# Side-chain edits in a minibinder against a barstar family protein from Niabella

Target, a barstar family protein from Niabella (possibly one domain of it): MNKASPITLNGLNFHDMDGFYTAIYSMMHLYEDWKPAHSLDALNDMLYSGFGKEPVQLVWEHSEKSRTDLGLQATRDFYQHKINQGKPYNINWAAKQLEAVNSREGATLFDIIVEIFHSHPHIELVLL

Starting design, a 91-residue minibinder: SREILLAHLESVIAAALRQIQSDMRARPISEEEAERIFDKIFARRARSLRRQFDVDDEEVDELRRFNRPVFRYFLRRLMEEEEERRRRRRR

Computed backbone of the complex, before any changes:
């Protein structure tokens, strides 16, 4: 059993959230051919054991490009889409999140993803 | 719509099954333990549902009730597949 091999996520291979999900899910052990949803909640669920339960290092190469790609504008678009869609989304919550991002007090999508990884103690995230 | 909510929850079953499959490689997993894994993942997601979606506690409970039989169906298939693999290894 190999316990120390790093997993490499290359920020050059994607430029938006859908690309990120495709890239990260392609490196996971998934149940059969089930494709997880492209959502932050689905990502969080799959990190529970998608890379196994043993300690693992995830190296995010070119992470500064990803920080830009999934930065302020991507995050504004993300919450605006929920507002435009309306139900079943919580419009009031989404509007508050959008306002926080516009004032630079809220987390970007990149920040949210990093926090999700940090909430899984068996994963050591390395930003390069 | 309900369709958006159901699509948003599909990963709960997938994540639970993946975790159970991974755990079964290390040791036997009972049906009771498998049910607890599903419940834990769903409970964590339920908190997010209440925050991000315009849903109440009754709607969340209804979604849990809908997903549990689906989870159980796939869980039994997973357990049968593991038992079959053990029989084939002996033969």
């Amino acid at each position: 059993m190999n316990k120390a091999s790093p997993i490499t996520l290359n920020g050059l291979n994607f430029h938006d959230m859908d690309g990120f999900y495709t890239a990260i899910y392609s490196m996971m052990h998934l149940y059969e051919d089930w494709k997880p949803a492209h959502s932050l909640d689905a990502l969080n669920d799959m990190l529970y054991s998608g890379f196994g339960k043993e300690p693992v290092q995830l190296v995010w190469e070119h992470s500064e490009k990803s920080r830009t790609d999934l930065g302020l504008q991507a995050t504004r678009d993300f919450y605006q889409h929920k507002i435009n869609q309306g139900k079943p989304y919580n419009i009031n919550w989404a509007a508050k999140q959008l306002e926080a991002v516009n004032s630079r007090e809220g987390a970007t999508l990149f920040d949210i993803i990093v926090e999700i990884f940090h909430s899984h103690p068996h994963i050591e995230l390395v930003l390069l | 719509s309900r369709e958006i909510l159901l699509a948003h929850l599909e990963s709960v079953i997938a994540a639970a099954l993946r975790q159970i499959q991974s755990d079964m490689r290390a040791r036997p997993i009972s049906e009771e333990e498998a049910e607890r894994i599903f419940d834990k993942i769903f409970a964590r997601r339920a908190r997010s549902l209440r925050r991000q979606f315009d849903v109440d506690d009754e709607e969340v409970d209804e979604l849990r009730r809908f997903n549990r039989p689906v989870f159980r169906y796939f869980l039994r298939r997973l357990m049968e597949e593991e038992e079959e693999r053990r029989r084939r290894r002996r033969r």

The site on the target centred on a helical stretch bearing Asp41, Asp45, Tyr48 and Ser49. Around it lay a loop from His29 to Ser39, the loop residue Lys53, and a patch formed by Pro88, Tyr89, Asn90 and Trp93. The binder met this surface with three helices and a loop. Nothing was measured in a laboratory, and all structures and outcomes came from computational prediction. Each round edited the best design so far, called the parent.

## The target's Lys53, Trp34 and Asp41

Round 1 put tryptophan in place of Asp23, a residue of the binder's first helix that formed a salt bridge with the target's Lys53. The variant was predicted to perform on par with the parent, which was retained. The tryptophan lay against the same lysine, whose long aliphatic stem can accommodate a ring, so the charge pair appeared replaceable.

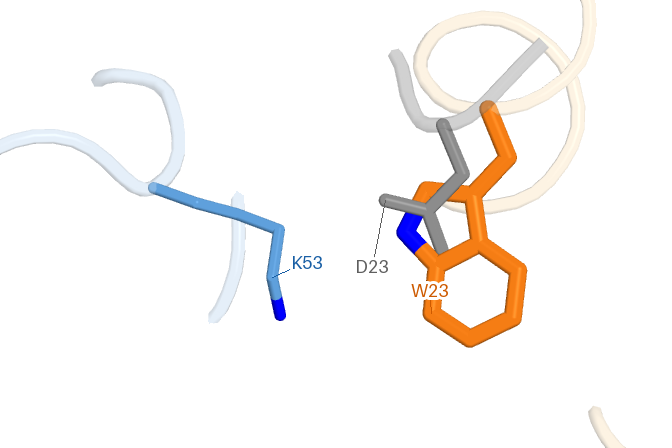
Tryptophan in place of Asp23 beside the target's Lys53, with the old side chain gray, the new one orange and target residues blue. These views use one predicted model apiece and draw its polar contacts as dashes; the description keeps to bonds found in a majority of the models.

Round 2 tested tryptophan in place of Phe74, which rested on the target's Trp34 from the third helix. In a word, the predicted effect was neutral, and the edit was dropped. The larger ring still met Trp34. Small gains elsewhere may have been offset by losses, including the salt bridge from binder Arg77 to target Glu32.

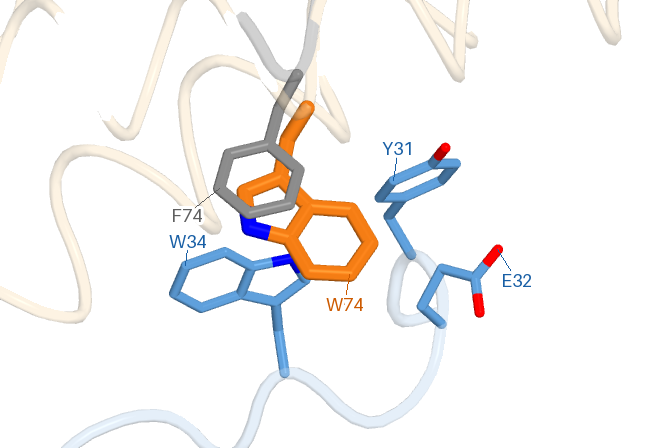
Tryptophan in place of Phe74, with the target's Tyr31, Glu32 and Trp34.

Round 3 introduced leucine in place of Ser48, a second-helix residue hydrogen-bonded to the target's Asp41. Relative to the parent, this variant was predicted to be the weaker binder and was discarded. Leucine only grazed Asp41. Replacing a hydroxyl with hydrocarbon probably deprived the carboxylate of a polar partner.

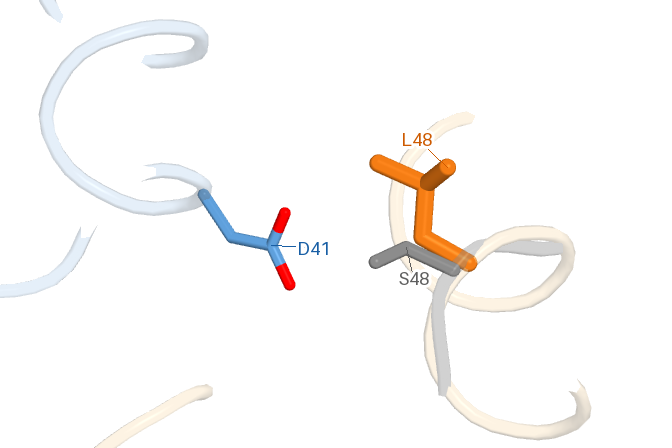
Leucine in place of Ser48, with the target's Asp41.

## Along the target's His29, Leu30 and Tyr31

Round 4 put lysine in place of Arg18. From the first helix, the arginine had hydrogen-bonded to the backbone of the target's His29 and leaned on that residue and Leu30. The variant performed much like the parent in the prediction and was not kept. Lysine bonded to the target backbone at Met28 and His29 and lay along Leu30, Ser49 and Gly50. One long, positive side chain apparently served as well as the other.

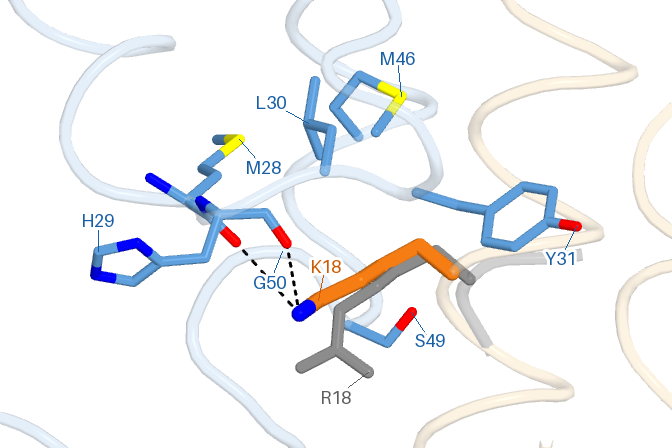
Lysine in place of Arg18, with the target's Met28, His29, Leu30, Tyr31, Met46, Ser49 and Gly50.

Round 5 tried glutamine in place of Arg18, again replacing the side chain that met the target's His29 and Leu30. The computed verdict was an improvement, and this variant became the parent. Glutamine preserved the His29 backbone bond, added one to target Ser49, and nestled against Leu30, Met46 and Ser49. A shorter, neutral amide may have suited this partly hydrophobic niche better than either cation, even though binder Ser11 and Gln19 lost hydrogen bonds.

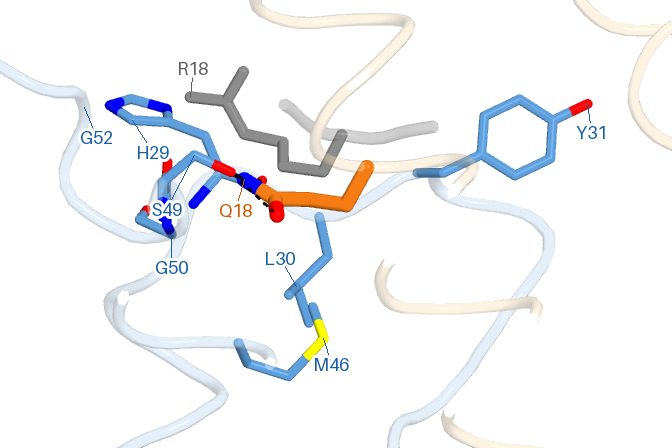
Glutamine in place of Arg18, with the target's His29, Leu30, Tyr31, Met46, Ser49, Gly50 and Gly52.

Round 6 examined methionine in place of Leu78, which sat against the target's Tyr31 from the third helix. The variant was expected to bind about as well as the parent and was set aside. Methionine covered the same ring, suggesting that either medium-sized hydrophobic side chain sufficed.

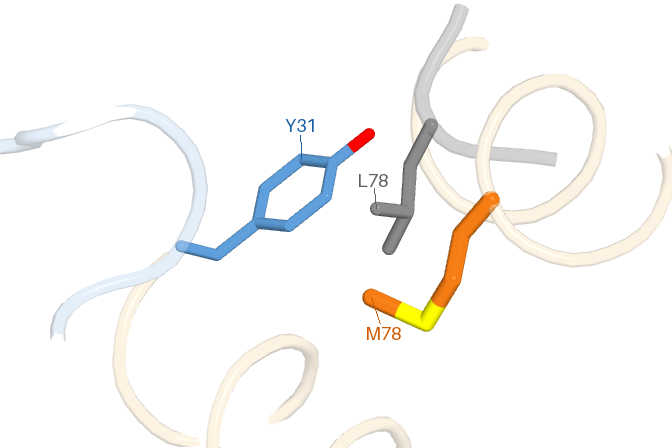
Methionine in place of Leu78, with the target's Tyr31.

## The middle of the site and its flanks

Round 7 put phenylalanine in place of Gln52 in the second helix. The glutamine had hydrogen-bonded to the target's Asp41, paired backbone to backbone with Asn90, and rested on Trp93. The variant was predicted to perform worse than the parent and was dropped. Phenylalanine maintained the Asn90 and Trp93 contacts but could not bond to Asp41, and binder Arg51 lost its contact with Trp93. As in round 3, taking a polar partner from Asp41 was a likely cause.

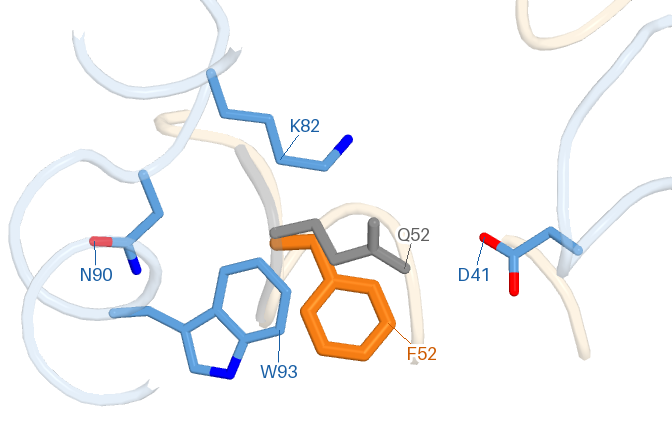
Phenylalanine in place of Gln52, with the target's Asp41, Lys82, Asn90 and Trp93.

Round 8 combined asparagine in place of Asp23 with asparagine in place of Phe74. The old residues had supplied the salt bridge to the target's Lys53 and the ring contact with Trp34, respectively. Taken together, the computed effect was favorable, and both edits were carried forward. Asn23 hydrogen-bonded to Lys53, while Asn74 both touched Trp34 and hydrogen-bonded to it. Binder Ser11 also settled against target Pro36 and Ala37. An amide can accept a bond from the indole NH, which may have helped, but neither edit was tested alone.

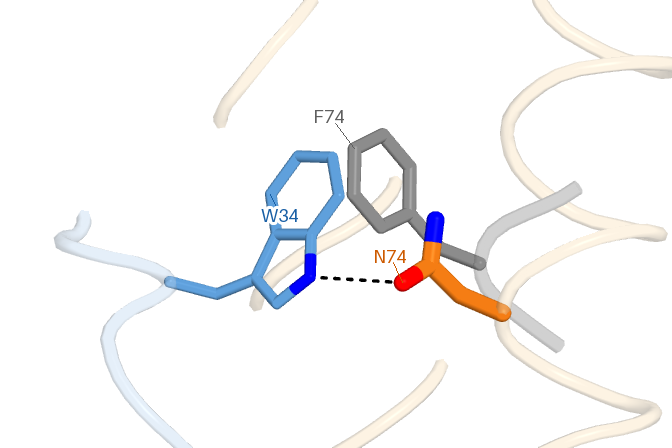
Asparagine in place of Phe74, with the target's Trp34.

Round 9 tested phenylalanine in place of Arg44, a second-helix residue that by then formed a salt bridge with the target's Asp45 and lay on Tyr48. The variant was predicted to be a far weaker binder than the parent and was rejected. Phenylalanine offered no charge to Asp45 and scarcely reached Tyr48. Arginine probably suited this spot because it could serve both the acid and the ring, and polar contacts gained elsewhere did not compensate.

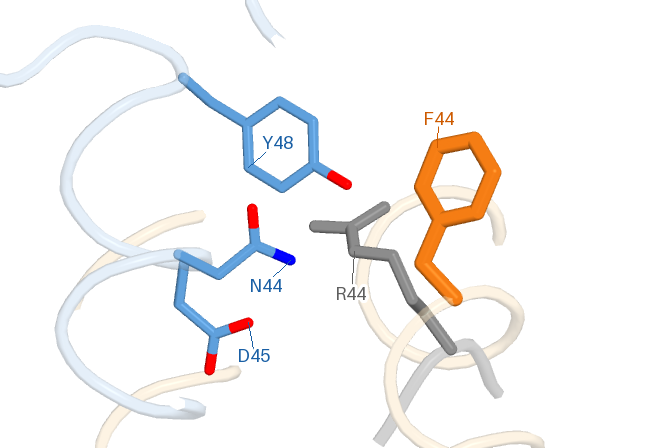
Phenylalanine in place of Arg44, with the target's Asn44, Asp45 and Tyr48.

## Around the target's Trp34 and Tyr31

Round 10 paired tyrosine in place of Ala14 with phenylalanine in place of Gln18, both in the first helix. The alanine had touched the target's Trp34; the glutamine had met Met46 and bonded to the backbone at His29 and Ser49. The variant performed worse than the parent in the prediction, and neither edit was kept. Both rings made broad contact, and Tyr14 bonded to the backbone of target Lys35. However, the glutamine's bonds vanished, and binder Ile13 and Leu17 lost touch with target Trp34 and Tyr31, respectively. Crowding or lost polar bonds could have been responsible, and the two edits could not be separated.

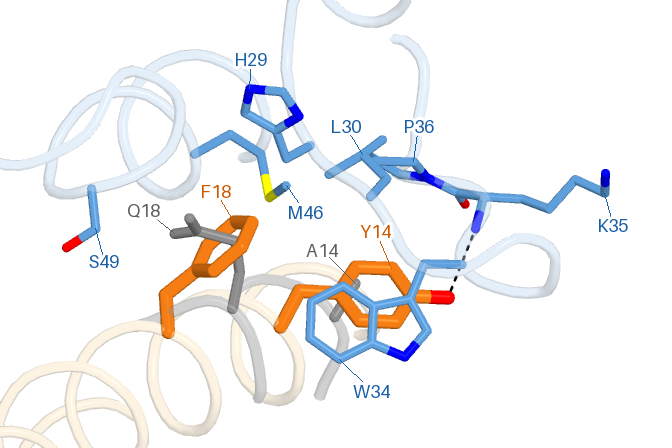
Tyrosine in place of Ala14 and phenylalanine in place of Gln18, with the target's His29, Leu30, Trp34, Lys35, Pro36, Met46 and Ser49.

Round 11 combined tyrosine in place of Leu17 with aspartate in place of Gln21, further along that helix. The leucine had contacted the target's Tyr31 and Trp34, whereas the glutamine only brushed Leu30 and Tyr31. In short, the predicted effect was unfavorable, and the parent stood. Tyr17 met both rings and Asp21 lay against Tyr31, but binder Ser11 left target Pro36 and Ala37, and binder Gln18 exchanged its Ser49 backbone bond for one to Tyr31. The helix may have been seated less well, through either edit or both.

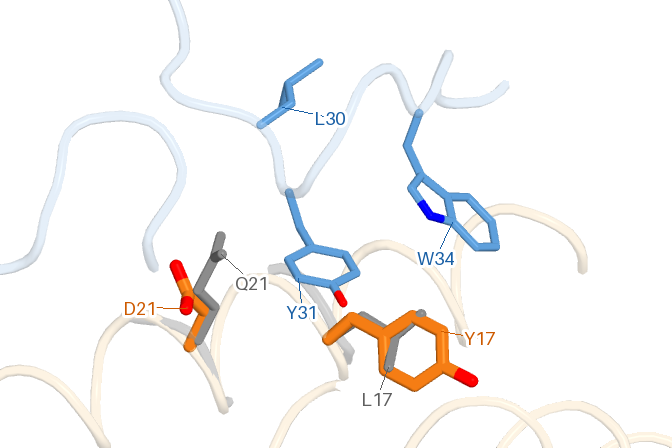
Tyrosine in place of Leu17 and aspartate in place of Gln21, with the target's Leu30, Tyr31 and Trp34.

Round 12 put methionine in place of Glu81. This third-helix glutamate had touched and hydrogen-bonded to the target's Tyr31, while lying near the like charge of Glu32. The variant was expected to bind more weakly than the parent and was discarded. Methionine rested on Glu32 and gave up Tyr31, and binder Ser11 again lost its loop contacts. Holding the tyrosine seemed to matter more than relieving the repulsion.

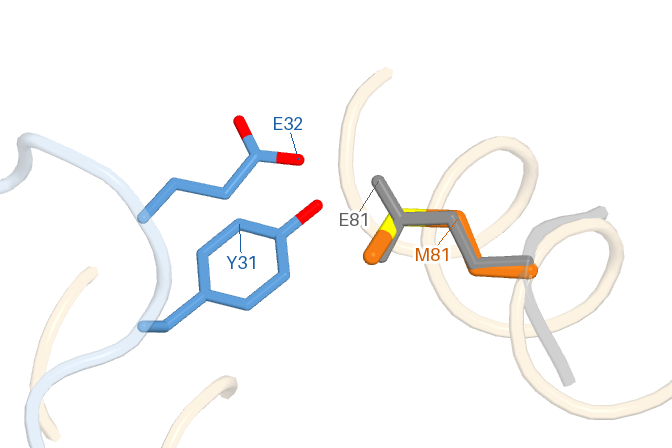
Methionine in place of Glu81, with the target's Tyr31 and Glu32.

## The binder's first helix and the target's Ser39 and Pro88 regions

Round 13 introduced glutamate in place of His8, a first-helix residue that in this parent made only glancing contact with the target's Ser39 and Asp41. The variant was predicted to outperform the parent and replaced it. Glu8 hydrogen-bonded to Ser39. Turning a marginal contact into a defined bond plausibly explained the gain, despite the nearby negative charge of Asp41.

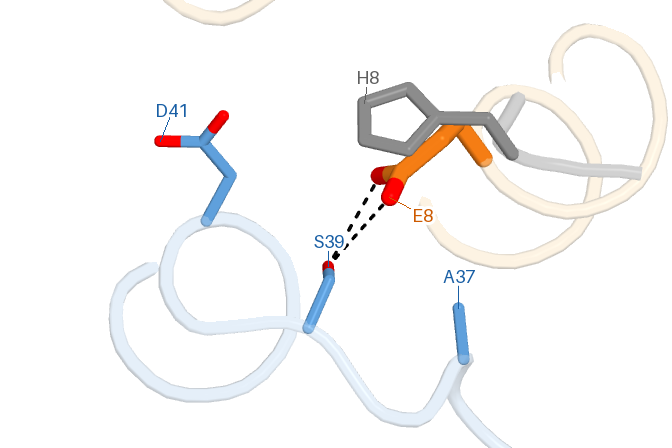
Glutamate in place of His8, with the target's Ala37, Ser39 and Asp41.

Round 14 combined lysine in place of Arg45, in the second helix, with valine in place of Phe53, in the following loop. The arginine had lain on the target's Asp41 and formed a salt bridge with Asp45; the phenylalanine had covered Pro88 and Tyr89. The computed verdict was much worse, and both edits were dropped. Valine still met Pro88 and Tyr89, but lysine made only faint contacts and no salt bridge. Binder Leu5, Arg51 and Gln52 also lost links to target Pro88, Asn90 and Asp41, respectively. Losing the guanidinium group, shrinking the loop residue, or both may have loosened this region.

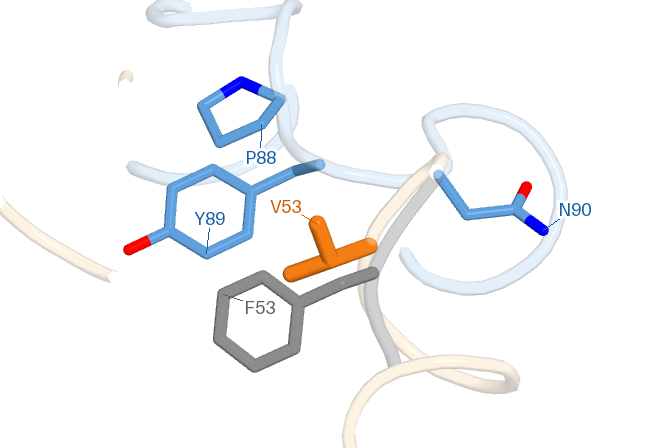
Valine in place of Phe53, with the target's Pro88, Tyr89 and Asn90.

Round 15 tried glutamine in place of Arg25, a first-helix residue with no persistent target contact. The variant was predicted to be about as good a binder as the parent and was not adopted. Glutamine also stayed clear of the target, consistent with a position outside the interface.

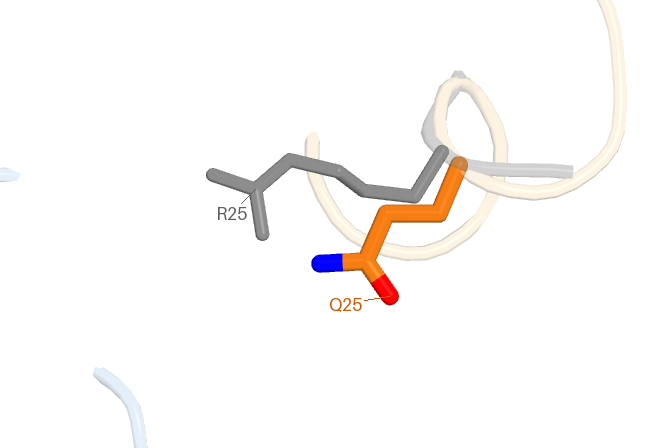
Glutamine in place of Arg25, with no target residue near enough to draw.

Round 16 put phenylalanine in place of Ser11, which sat against the target's Pro36 and Ala37 from the first helix. The variant was predicted to perform far worse than the parent and was rejected. The ring kept those contacts and extended to target Asp41 and Ala42. No lost contact explained the drop, although the ring may have crowded a tight space or shielded Asp41 from water.

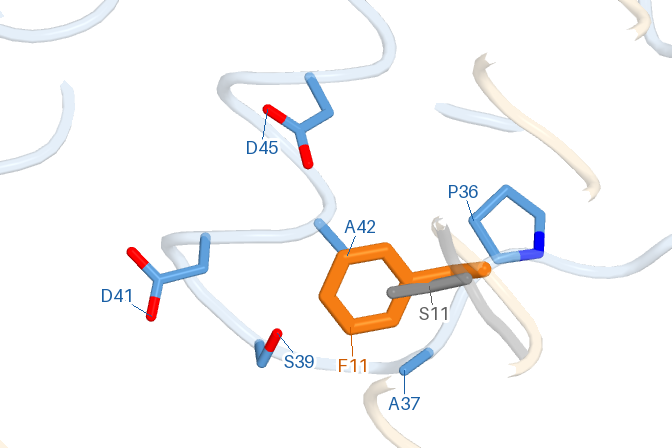
Phenylalanine in place of Ser11, with the target's Pro36, Ala37, Ser39, Asp41, Ala42 and Asp45.

## The assembled interface

The best design overall came from round 13 and carried Glu8, Gln18, Asn23 and Asn74. It was predicted to be far better than the starting design, and its interface was modelled with confidence.

Final design: SREILLAELESVIAAALQQIQSNMRARPISEEEAERIFDKIFARRARSLRRQFDVDDEEVDELRRFNRPVFRYNLRRLMEEEEERRRRRRR

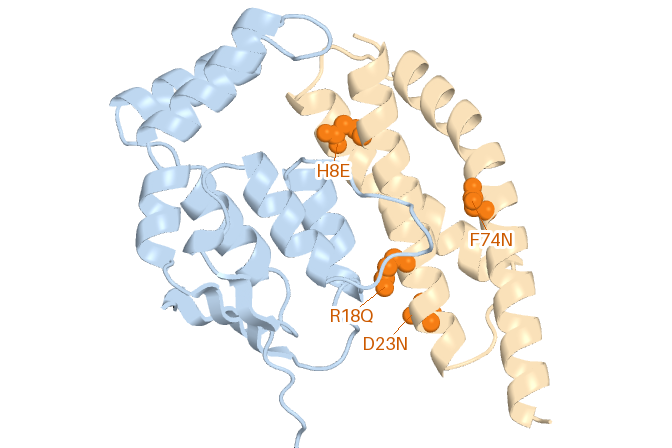
The whole final complex, with the target pale blue, the binder pale orange and side chains that differ from the start as orange spheres.

The predictions favored polar partners for the target's acidic centre. Binder Ser48 and Gln52 supplied hydrogen bonds to target Asp41, while Arg44 and Arg45 formed salt bridges with Asp45, and Arg44 also covered Tyr48. Binder Phe53 lay on target Pro88 and Tyr89, although it and Arg45 were tested only together.

Around that centre, the predictions favored a small residue at binder position 11, glutamate at 8 for target Ser39, glutamine at 18 for the His29 and Ser49 backbone, and glutamate at 81 for Tyr31. Asparagines at 23 and 74, facing target Lys53 and Trp34, were favored as a pair. Binder positions 25 and 78 tolerated the substitutions tried.

The predictions argued against trading the polar partners of target Asp41, Asp45 and Tyr31 for hydrophobic side chains, and against variants with aromatic rings at binder positions 11, 14, 17 or 18, though only position 11 was tested alone. In these models, well-placed hydrogen bonds and salt bridges served this target better than added bulk.